The site on this VapC ribonuclease, a protein from Lentisphaerota, mixes two kinds of chemistry. Leucines, isoleucines and aromatic rings on its helices offer a greasy surface, while acids, bases and amides lie among them. A binder has to cover the former without stranding the latter away from water. All structures and binding outcomes here come from computation rather than measurement.

Target sequence: MKQTLILDTNVIIRYLVNDVPNKADDCEKLFNDARAGKVRLFVSDICVAELVWTLKSYFHLDNEDIYGKTVAIINTPGFYFSDEALLLDAITRLKEKNVDFADAYNASLAARNGMKISSYDRDYRKFSDVTAVEPPDFE

Starting binder, 63 residues: MEKKYKTVRFRYKGKLQSIRVPEDIRGRNLVKAIAKQVGEDVKKLSNQVLFDYQFKGDEIEIN

The binder's second helix supplies most of the contacts, with Gly27 and Arg28 reaching in from the first. Each step alters the template, meaning the best binder so far, and is judged against it.

## Step 1: positions 50 and 51

Binder Leu50 rests against target Tyr15, Leu16 and Asn18, and Phe51 against target Leu16, Lys69 and Ile73. Consider Leu50→Lys with Phe51→His, a pair predicted to worsen binding greatly. No reliable pose emerges. Making neighboring hydrophobic residues polar plausibly weakens the cover over target Leu16, though their effects cannot be separated.

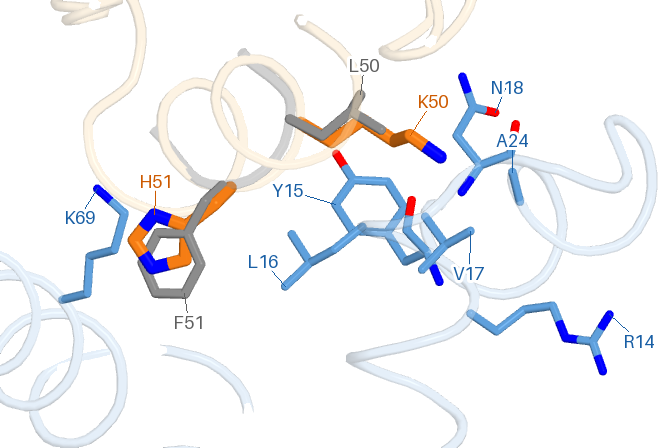
Leu50→Lys and Phe51→His laid onto the earlier pose near target Tyr15, Leu16 and Lys69, with old side chains gray, new ones orange and target residues blue. Here and below, any dashes link polar atoms that lie close in one sampled model; the text counts only contacts that most of the models share.

## Step 2: positions 46 and 50

Ser46→Asp replaces a hydrogen-bond partner of target Asn18, while Leu50→Ile reshapes the side chain on target Tyr15 and Leu16. The predicted outcome is a large loss of binding. The binder cannot be placed with confidence; either the new charge or isoleucine's branch near the backbone could be responsible.

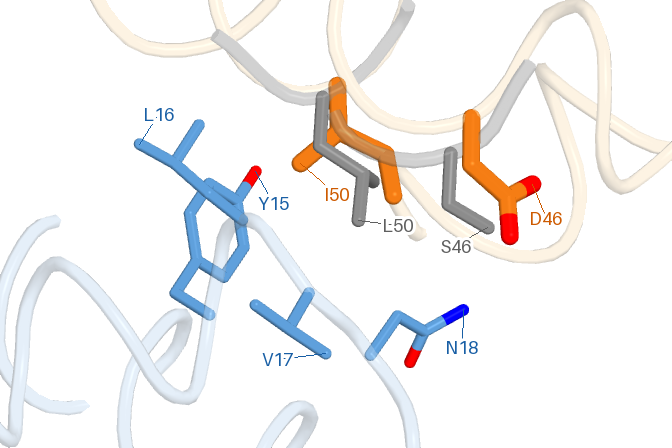
Ser46→Asp and Leu50→Ile beside target Tyr15, Leu16 and Asn18.

## Step 3: positions 28 and 55

Binder Arg28 lies on target Pro21 and forms a salt bridge with Asp25, while binder Phe55 meets target Phe31, Ile73 and Phe79. In the model, Arg28→Met with Phe55→Val strongly disfavors binding. The pose becomes uncertain, perhaps because methionine cannot pair with an acid and valine cannot span a ring's footprint.

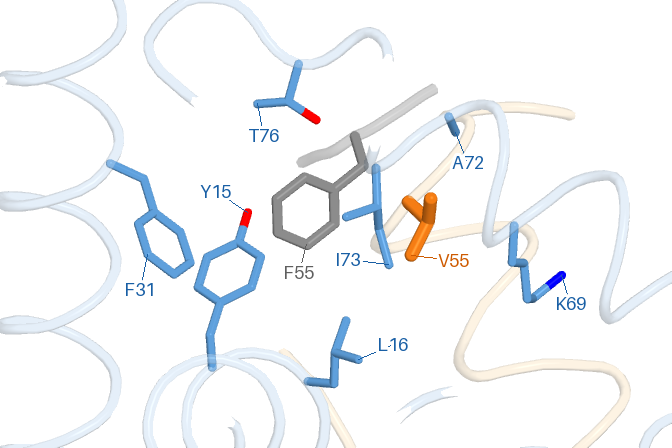
Phe55→Val with target Phe31, Ala72 and Ile73.

## Step 4: positions 28 and 50

Consider Arg28→Lys, at the salt bridge to target Asp25, together with Leu50→Ile, over target Leu16. Binding is expected to worsen sharply, and no trustworthy pose is found. Both substitutions are conservative, so shape may matter. Ile50 is shared with step 2, which makes it suspect, but it is never tested alone.

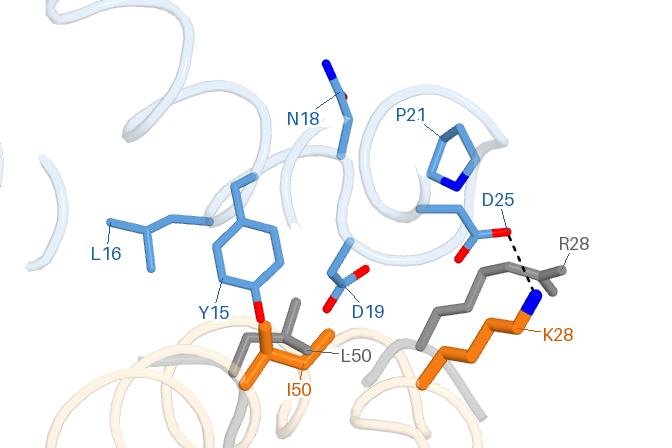
Arg28→Lys and Leu50→Ile near target Tyr15, Leu16, Pro21 and Asp25.

## Step 5: positions 26 and 47

Binder Arg26 only grazes target Asp25 and Glu28. Binder Asn47 touches target Leu16 and Phe59, with a backbone hydrogen bond to the former. The computed outcome of Arg26→Ser with Asn47→Phe is a gain in binding, and this becomes the template.

Ser26 stays marginal, while Phe47 reaches across target Leu16, Leu55, Phe59, Leu61 and Lys69. The backbone bond and the bond from binder Ser46 to target Asn18 disappear. Filling a hydrophobic patch with a ring probably outweighs those losses, although Ser26 may contribute.

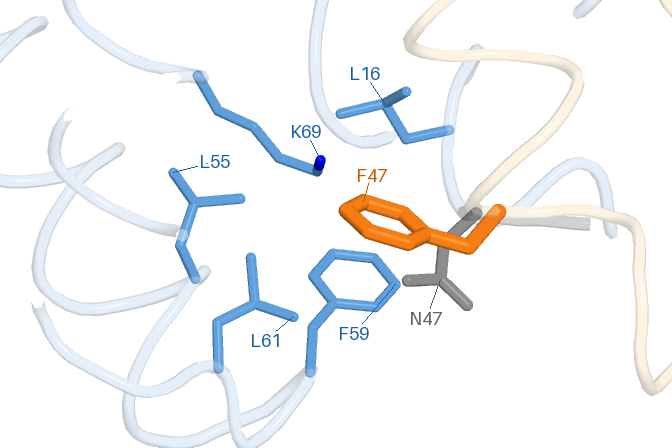
Asn47→Phe among target Leu16, Leu55, Phe59, Leu61 and Lys69.

## Step 6: position 27

Binder Gly27 hydrogen-bonds through its backbone to target Glu28. Gly27→Glu is predicted to disfavor binding heavily. The glutamate keeps that bond and adds one to target Tyr15, but presses against Glu28. Crowding, compounded by repulsion between the acids, is the likely cost.

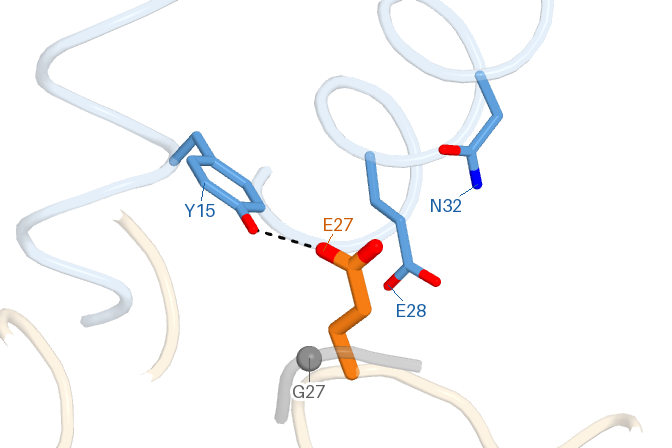
Gly27→Glu beside target Tyr15, Glu28 and Asn32.

## Step 7: position 50

Consider Leu50→Arg, replacing the leucine on target Tyr15, Leu16 and Asn18. It is expected to leave binding about the same, so the template stands. Arginine gives up Leu16 but still lies along Tyr15 and Asn18, adding a hydrogen bond to the Tyr15 backbone. Its long aliphatic stem and polar tip apparently compensate, so positive charge here is unlikely by itself to explain step 1.

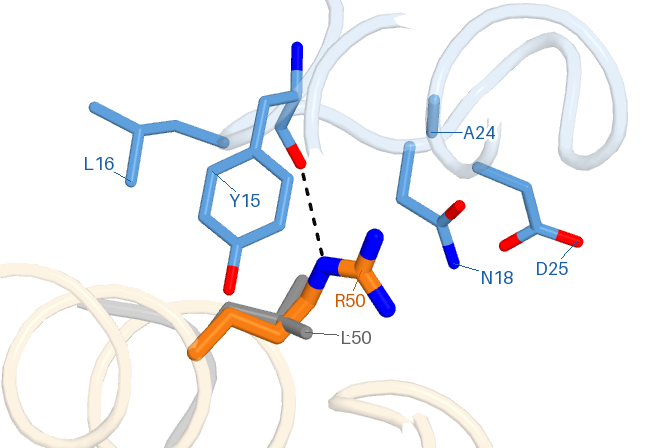
Leu50→Arg near target Tyr15, Leu16 and Asn18.

## Step 8: positions 47 and 50

Phe47→Tyr adds a hydroxyl in the patch around target Leu55 and Phe59, and Leu50→Phe enlarges the residue on target Tyr15. The modelled outcome is a large loss of binding. Phe50 retains leucine's partners, whereas Tyr47 loses target Leu55 and Lys69. The hydroxyl may keep the ring from seating, though the bulk at 50 could also hurt.

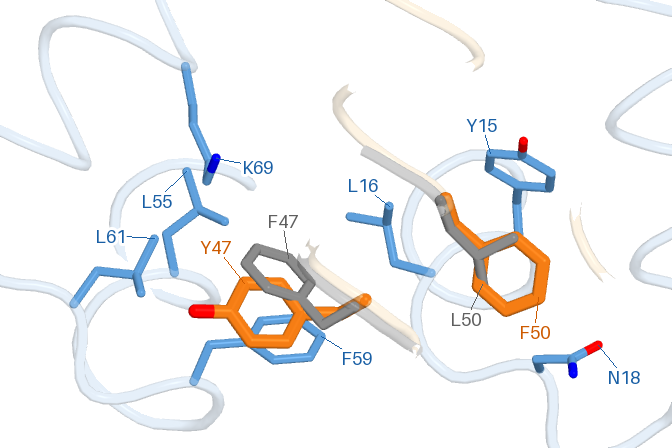
Phe47→Tyr and Leu50→Phe with target Tyr15, Leu16, Leu55 and Phe59.

## Step 9: positions 51 and 53

Binder Phe51 now sits among target Leu16, Lys69, Ala72 and Ile73, while Tyr53 merely brushes target Tyr15 and Glu28. Phe51→Trp with Tyr53→Lys strongly disfavors predicted binding. No convincing complex results. The indole may be too large for its site, but the loss of Tyr53 could matter too.

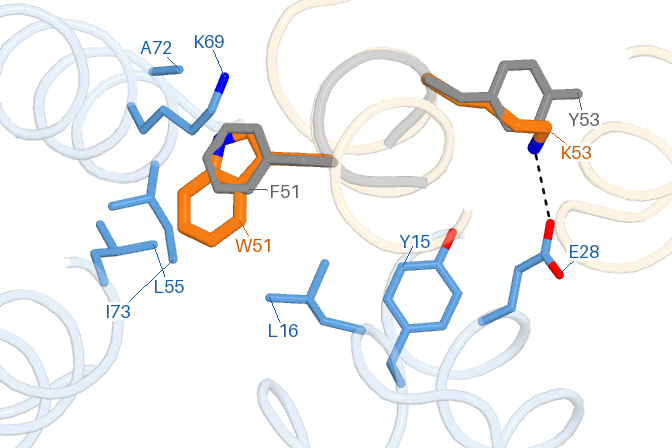
Phe51→Trp and Tyr53→Lys near target Tyr15, Leu16, Glu28 and Ile73.

## Step 10: positions 26 and 54

Binder Ser26 hardly meets target Glu28, whereas Gln54 lies on target Tyr15 and Phe31 and hydrogen-bonds to Asn32. Consider Ser26→His with Gln54→Trp, which the model expects to worsen binding substantially. His26 reaches target Asp25, and Trp54 picks up packing on Arg35 but loses the Asn32 bond. Binder Leu50 also loses its backbone bond to target Tyr15, suggesting that added bulk displaces the helix.

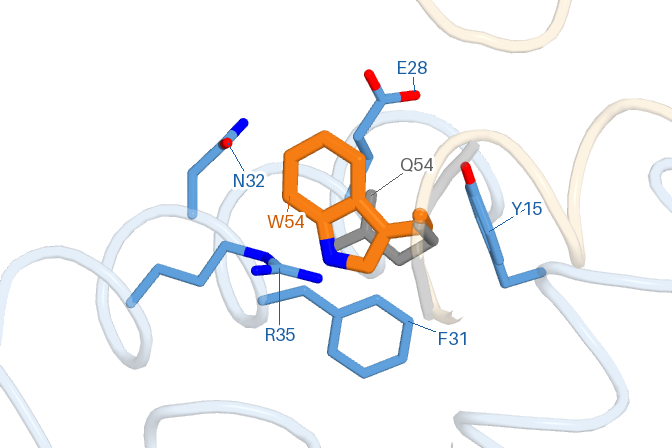
Gln54→Trp with target Tyr15, Phe31, Asn32 and Arg35.

## Step 11: position 46

Binder Ser46 now makes only glancing contact with target Asn18. The predicted outcome of Ser46→Gln is a gain in binding, and it joins the template. Glutamine hydrogen-bonds to the backbone of target Val17, and binder Arg28 gains a bond to the backbone of target Pro21. The longer neutral side chain seems to reach a partner that serine cannot.

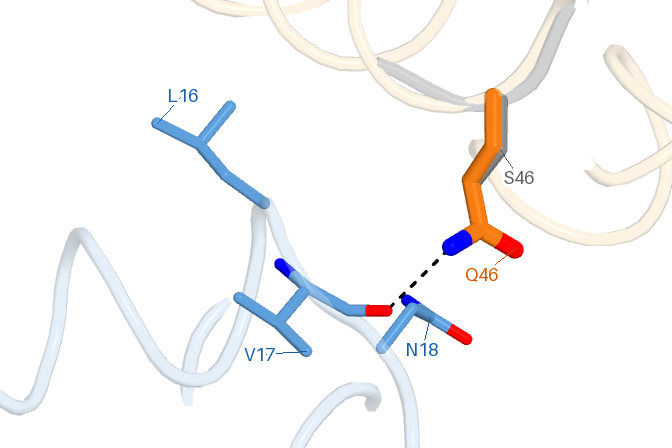
Ser46→Gln beside target Leu16, Val17 and Asn18.

## Step 12: positions 51 and 53

Phe51→Asp replaces the ring on target Leu16, Lys69 and Ile73, and Tyr53→Leu replaces the one skirting target Tyr15 and Glu28. Together they are computed to disfavor binding severely, leaving no dependable pose. Despite the nearby lysine, a carboxylate probably suits this greasy surface poorly; the share due to Leu53 is unknown.

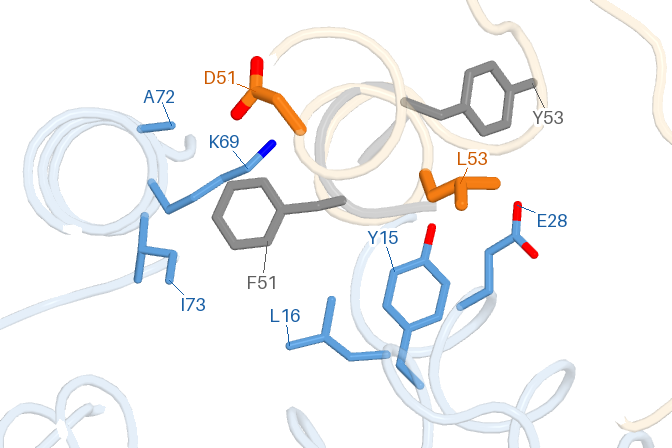
Phe51→Asp and Tyr53→Leu near target Leu16, Glu28, Lys69 and Ile73.

## Step 13: position 53

Consider Tyr53→Phe, which removes a hydroxyl from a residue scarcely touching target Tyr15 and Glu28. It is predicted to worsen binding. The ring remains peripheral, but hydrogen bonds from binder Arg28 to target Pro21 and from binder Gln54 to target Glu28 vanish. The direct contacts do not explain this.

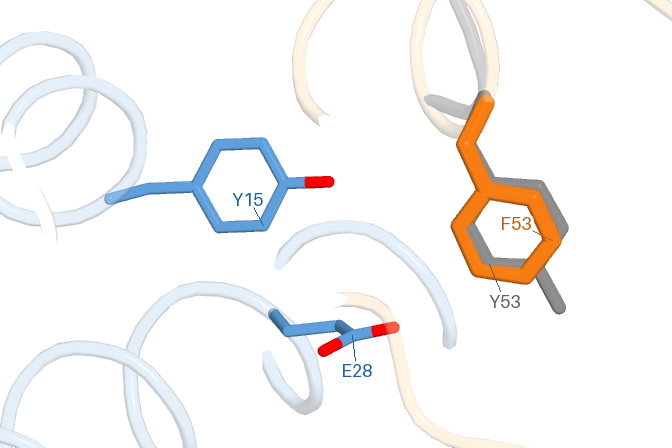
Tyr53→Phe near target Tyr15 and Glu28.

## Step 14: positions 51 and 54

Binder Phe51 covers target Leu16, Lys69 and Ile73, and Gln54 bonds to target Glu28 and Asn32. The expected outcome of Phe51→Met with Gln54→Leu is a large loss of binding. Methionine keeps the same neighbors, while leucine stays on target Tyr15 and Phe31 without glutamine's side-chain bonds. A flexible chain may fill position 51 less well than a ring, or leucine may fit too poorly to repay those bonds.

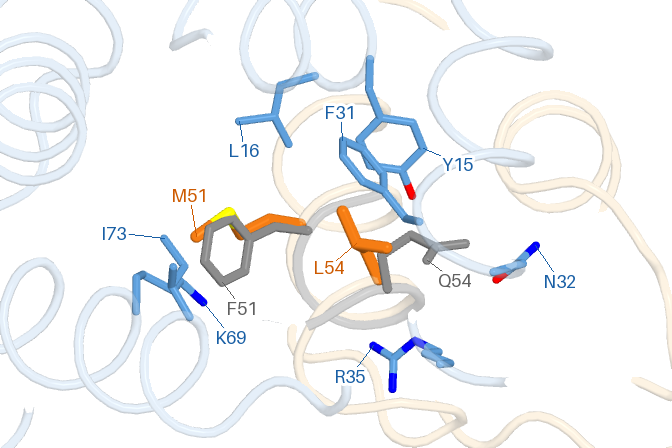
Phe51→Met and Gln54→Leu with target Tyr15, Leu16, Phe31, Asn32 and Ile73.

## Step 15: position 47

Binder Phe47 spans target Leu16, Leu55, Phe59, Leu61 and Lys69. Phe47→Asn, restoring the starting residue, strongly disfavors modelled binding. Asparagine holds on to Phe59 alone. This isolated substitution supports the inference that the ring drives the gain in step 5.

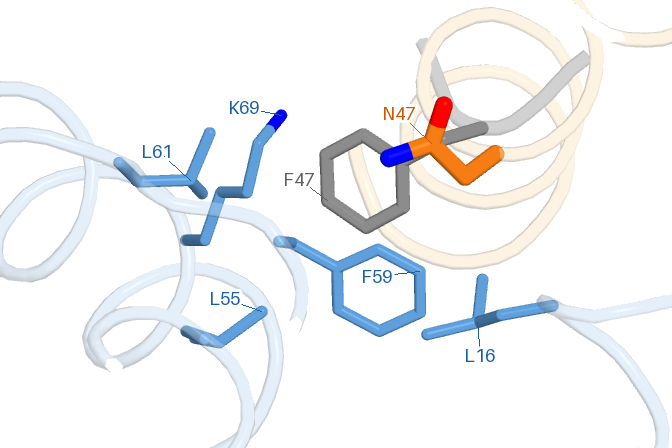
Phe47→Asn among target Leu16, Leu55, Phe59 and Leu61.

## Step 16: positions 47 and 54

Consider Phe47→Gln, in that same patch, with Gln54→Met, at the bonds to target Glu28 and Asn32. Predicted binding worsens, though less than in step 15. Gln47 touches only target Phe59, and Met54 lies on target Tyr15, Glu28 and Phe31 without those bonds. The uncovered patch probably accounts for the loss; why it is milder is unclear.

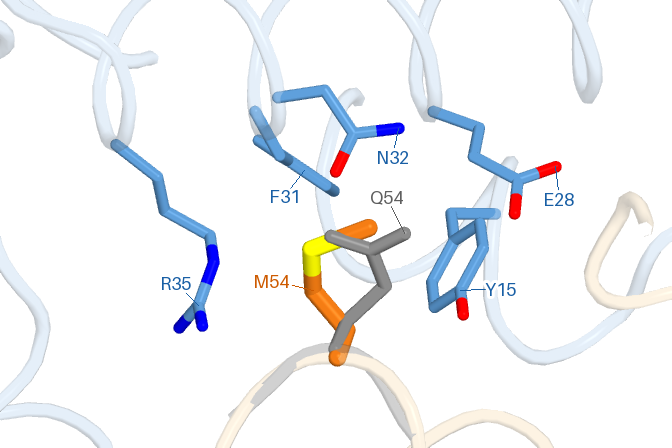
Gln54→Met with target Tyr15, Glu28, Phe31 and Asn32.

## Step 17: positions 54 and 57

Binder Gln54 combines packing on target Tyr15 and Phe31 with its polar bonds, while Gly57, in the following loop, has no lasting target contact. The computed outcome of Gln54→Ile with Gly57→Pro is a gain in binding, and both enter the template.

Ile54 keeps the aromatic partners and the backbone bond to target Arg35, against which Pro57 now rests. Binder Phe55 shifts away from target Ile12, Tyr15 and Phe31, and both it and Lys56 meet target Ala72. Glutamine's side-chain bonds thus appear dispensable here. Proline may stiffen the loop and isoleucine may fit snugly, but neither can be credited alone.

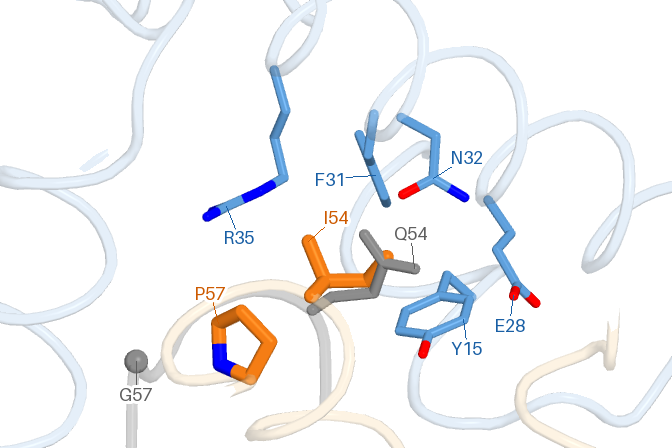
Gln54→Ile and Gly57→Pro near target Tyr15, Phe31 and Arg35.

## Step 18: position 54

Binder Ile54 sits against target Tyr15 and Phe31. Ile54→Phe is predicted to disfavor binding greatly. The ring additionally reaches target Thr76 and Phe79, but binder Phe55 leaves target Ala72 and Pro57 leaves target Arg35. As with tryptophan, a large side chain seems to gain contacts at its neighbors' expense.

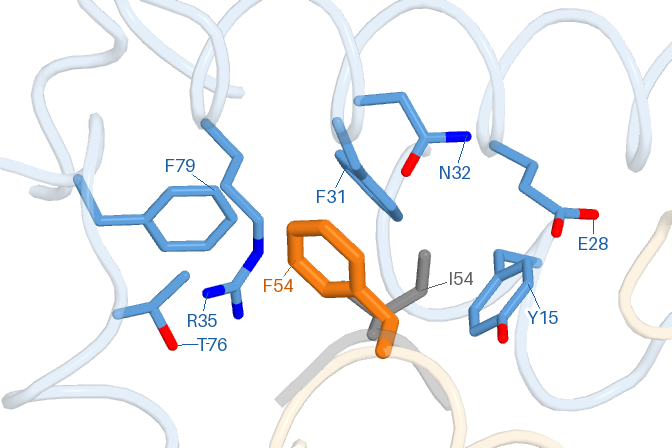
Ile54→Phe with target Tyr15, Phe31, Thr76 and Phe79.

## Step 19: positions 27 and 51

Consider Gly27→His, at the backbone bond to target Glu28, with Phe51→Tyr, among target Leu16, Lys69, Ala72 and Ile73. Binding is expected to worsen greatly. His27 bonds to target Tyr15 and presses on Glu28, much as glutamate does. Tyr51 bonds to the target's Lys69 backbone but loses Ala72 and Ile73. Binder Asp52 gains a salt bridge to that lysine, while Pro57 loses target Arg35. The new polar bonds apparently fail to repay the disturbed packing.

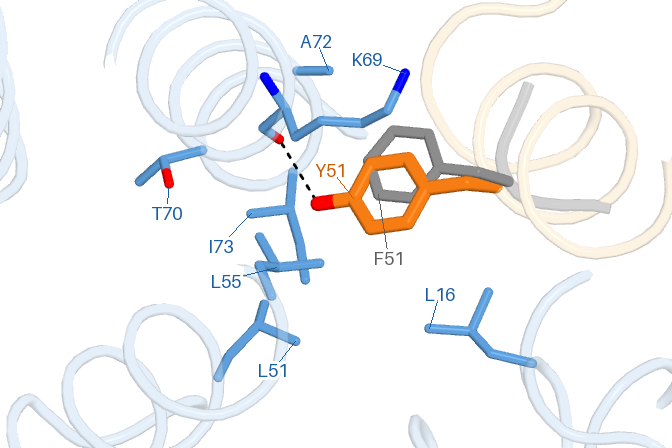
Phe51→Tyr near target Leu16, Lys69, Ala72 and Ile73.

## What this target wants

The best design is the template from step 17, carrying Arg26→Ser, Ser46→Gln, Asn47→Phe, Gln54→Ile and Gly57→Pro. It has a confidently modelled interface and is predicted to bind far better than the start.

Final binder: MEKKYKTVRFRYKGKLQSIRVPEDISGRNLVKAIAKQVGEDVKKLQFQVLFDYIFKPDEIEIN

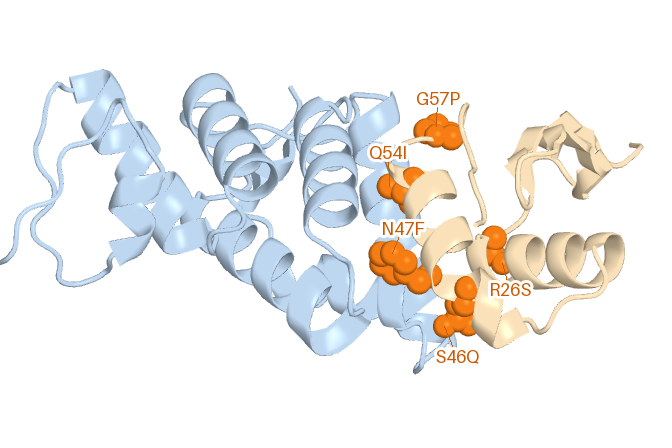
The final complex, with the target pale blue, the binder pale orange and side chains that differ from the start as orange spheres.

The predictions favor a hydrophobic face on the binder's second helix. Phe47, covering the target patch around Leu55, Phe59 and Leu61, has the clearest support. Phe51 lies over target Leu16 and Ile73, and Phe55 over target Ala72, Ile73, Thr76 and Phe79; every replacement at either comes with a large predicted loss, though always alongside another substitution. Position 50 accepts leucine or arginine against target Tyr15, and position 54 favors compact isoleucine, paired with Pro57.

Around that face, the predictions favor Gln46 reaching the target backbone, Arg28 pairing with target Asp25, tyrosine retained at 53 and glycine at 27. They argue against polar side chains at 47, large rings at 54, bulk or negative charge beside target Glu28, and trading hydrophobic packing for extra hydrogen bonds.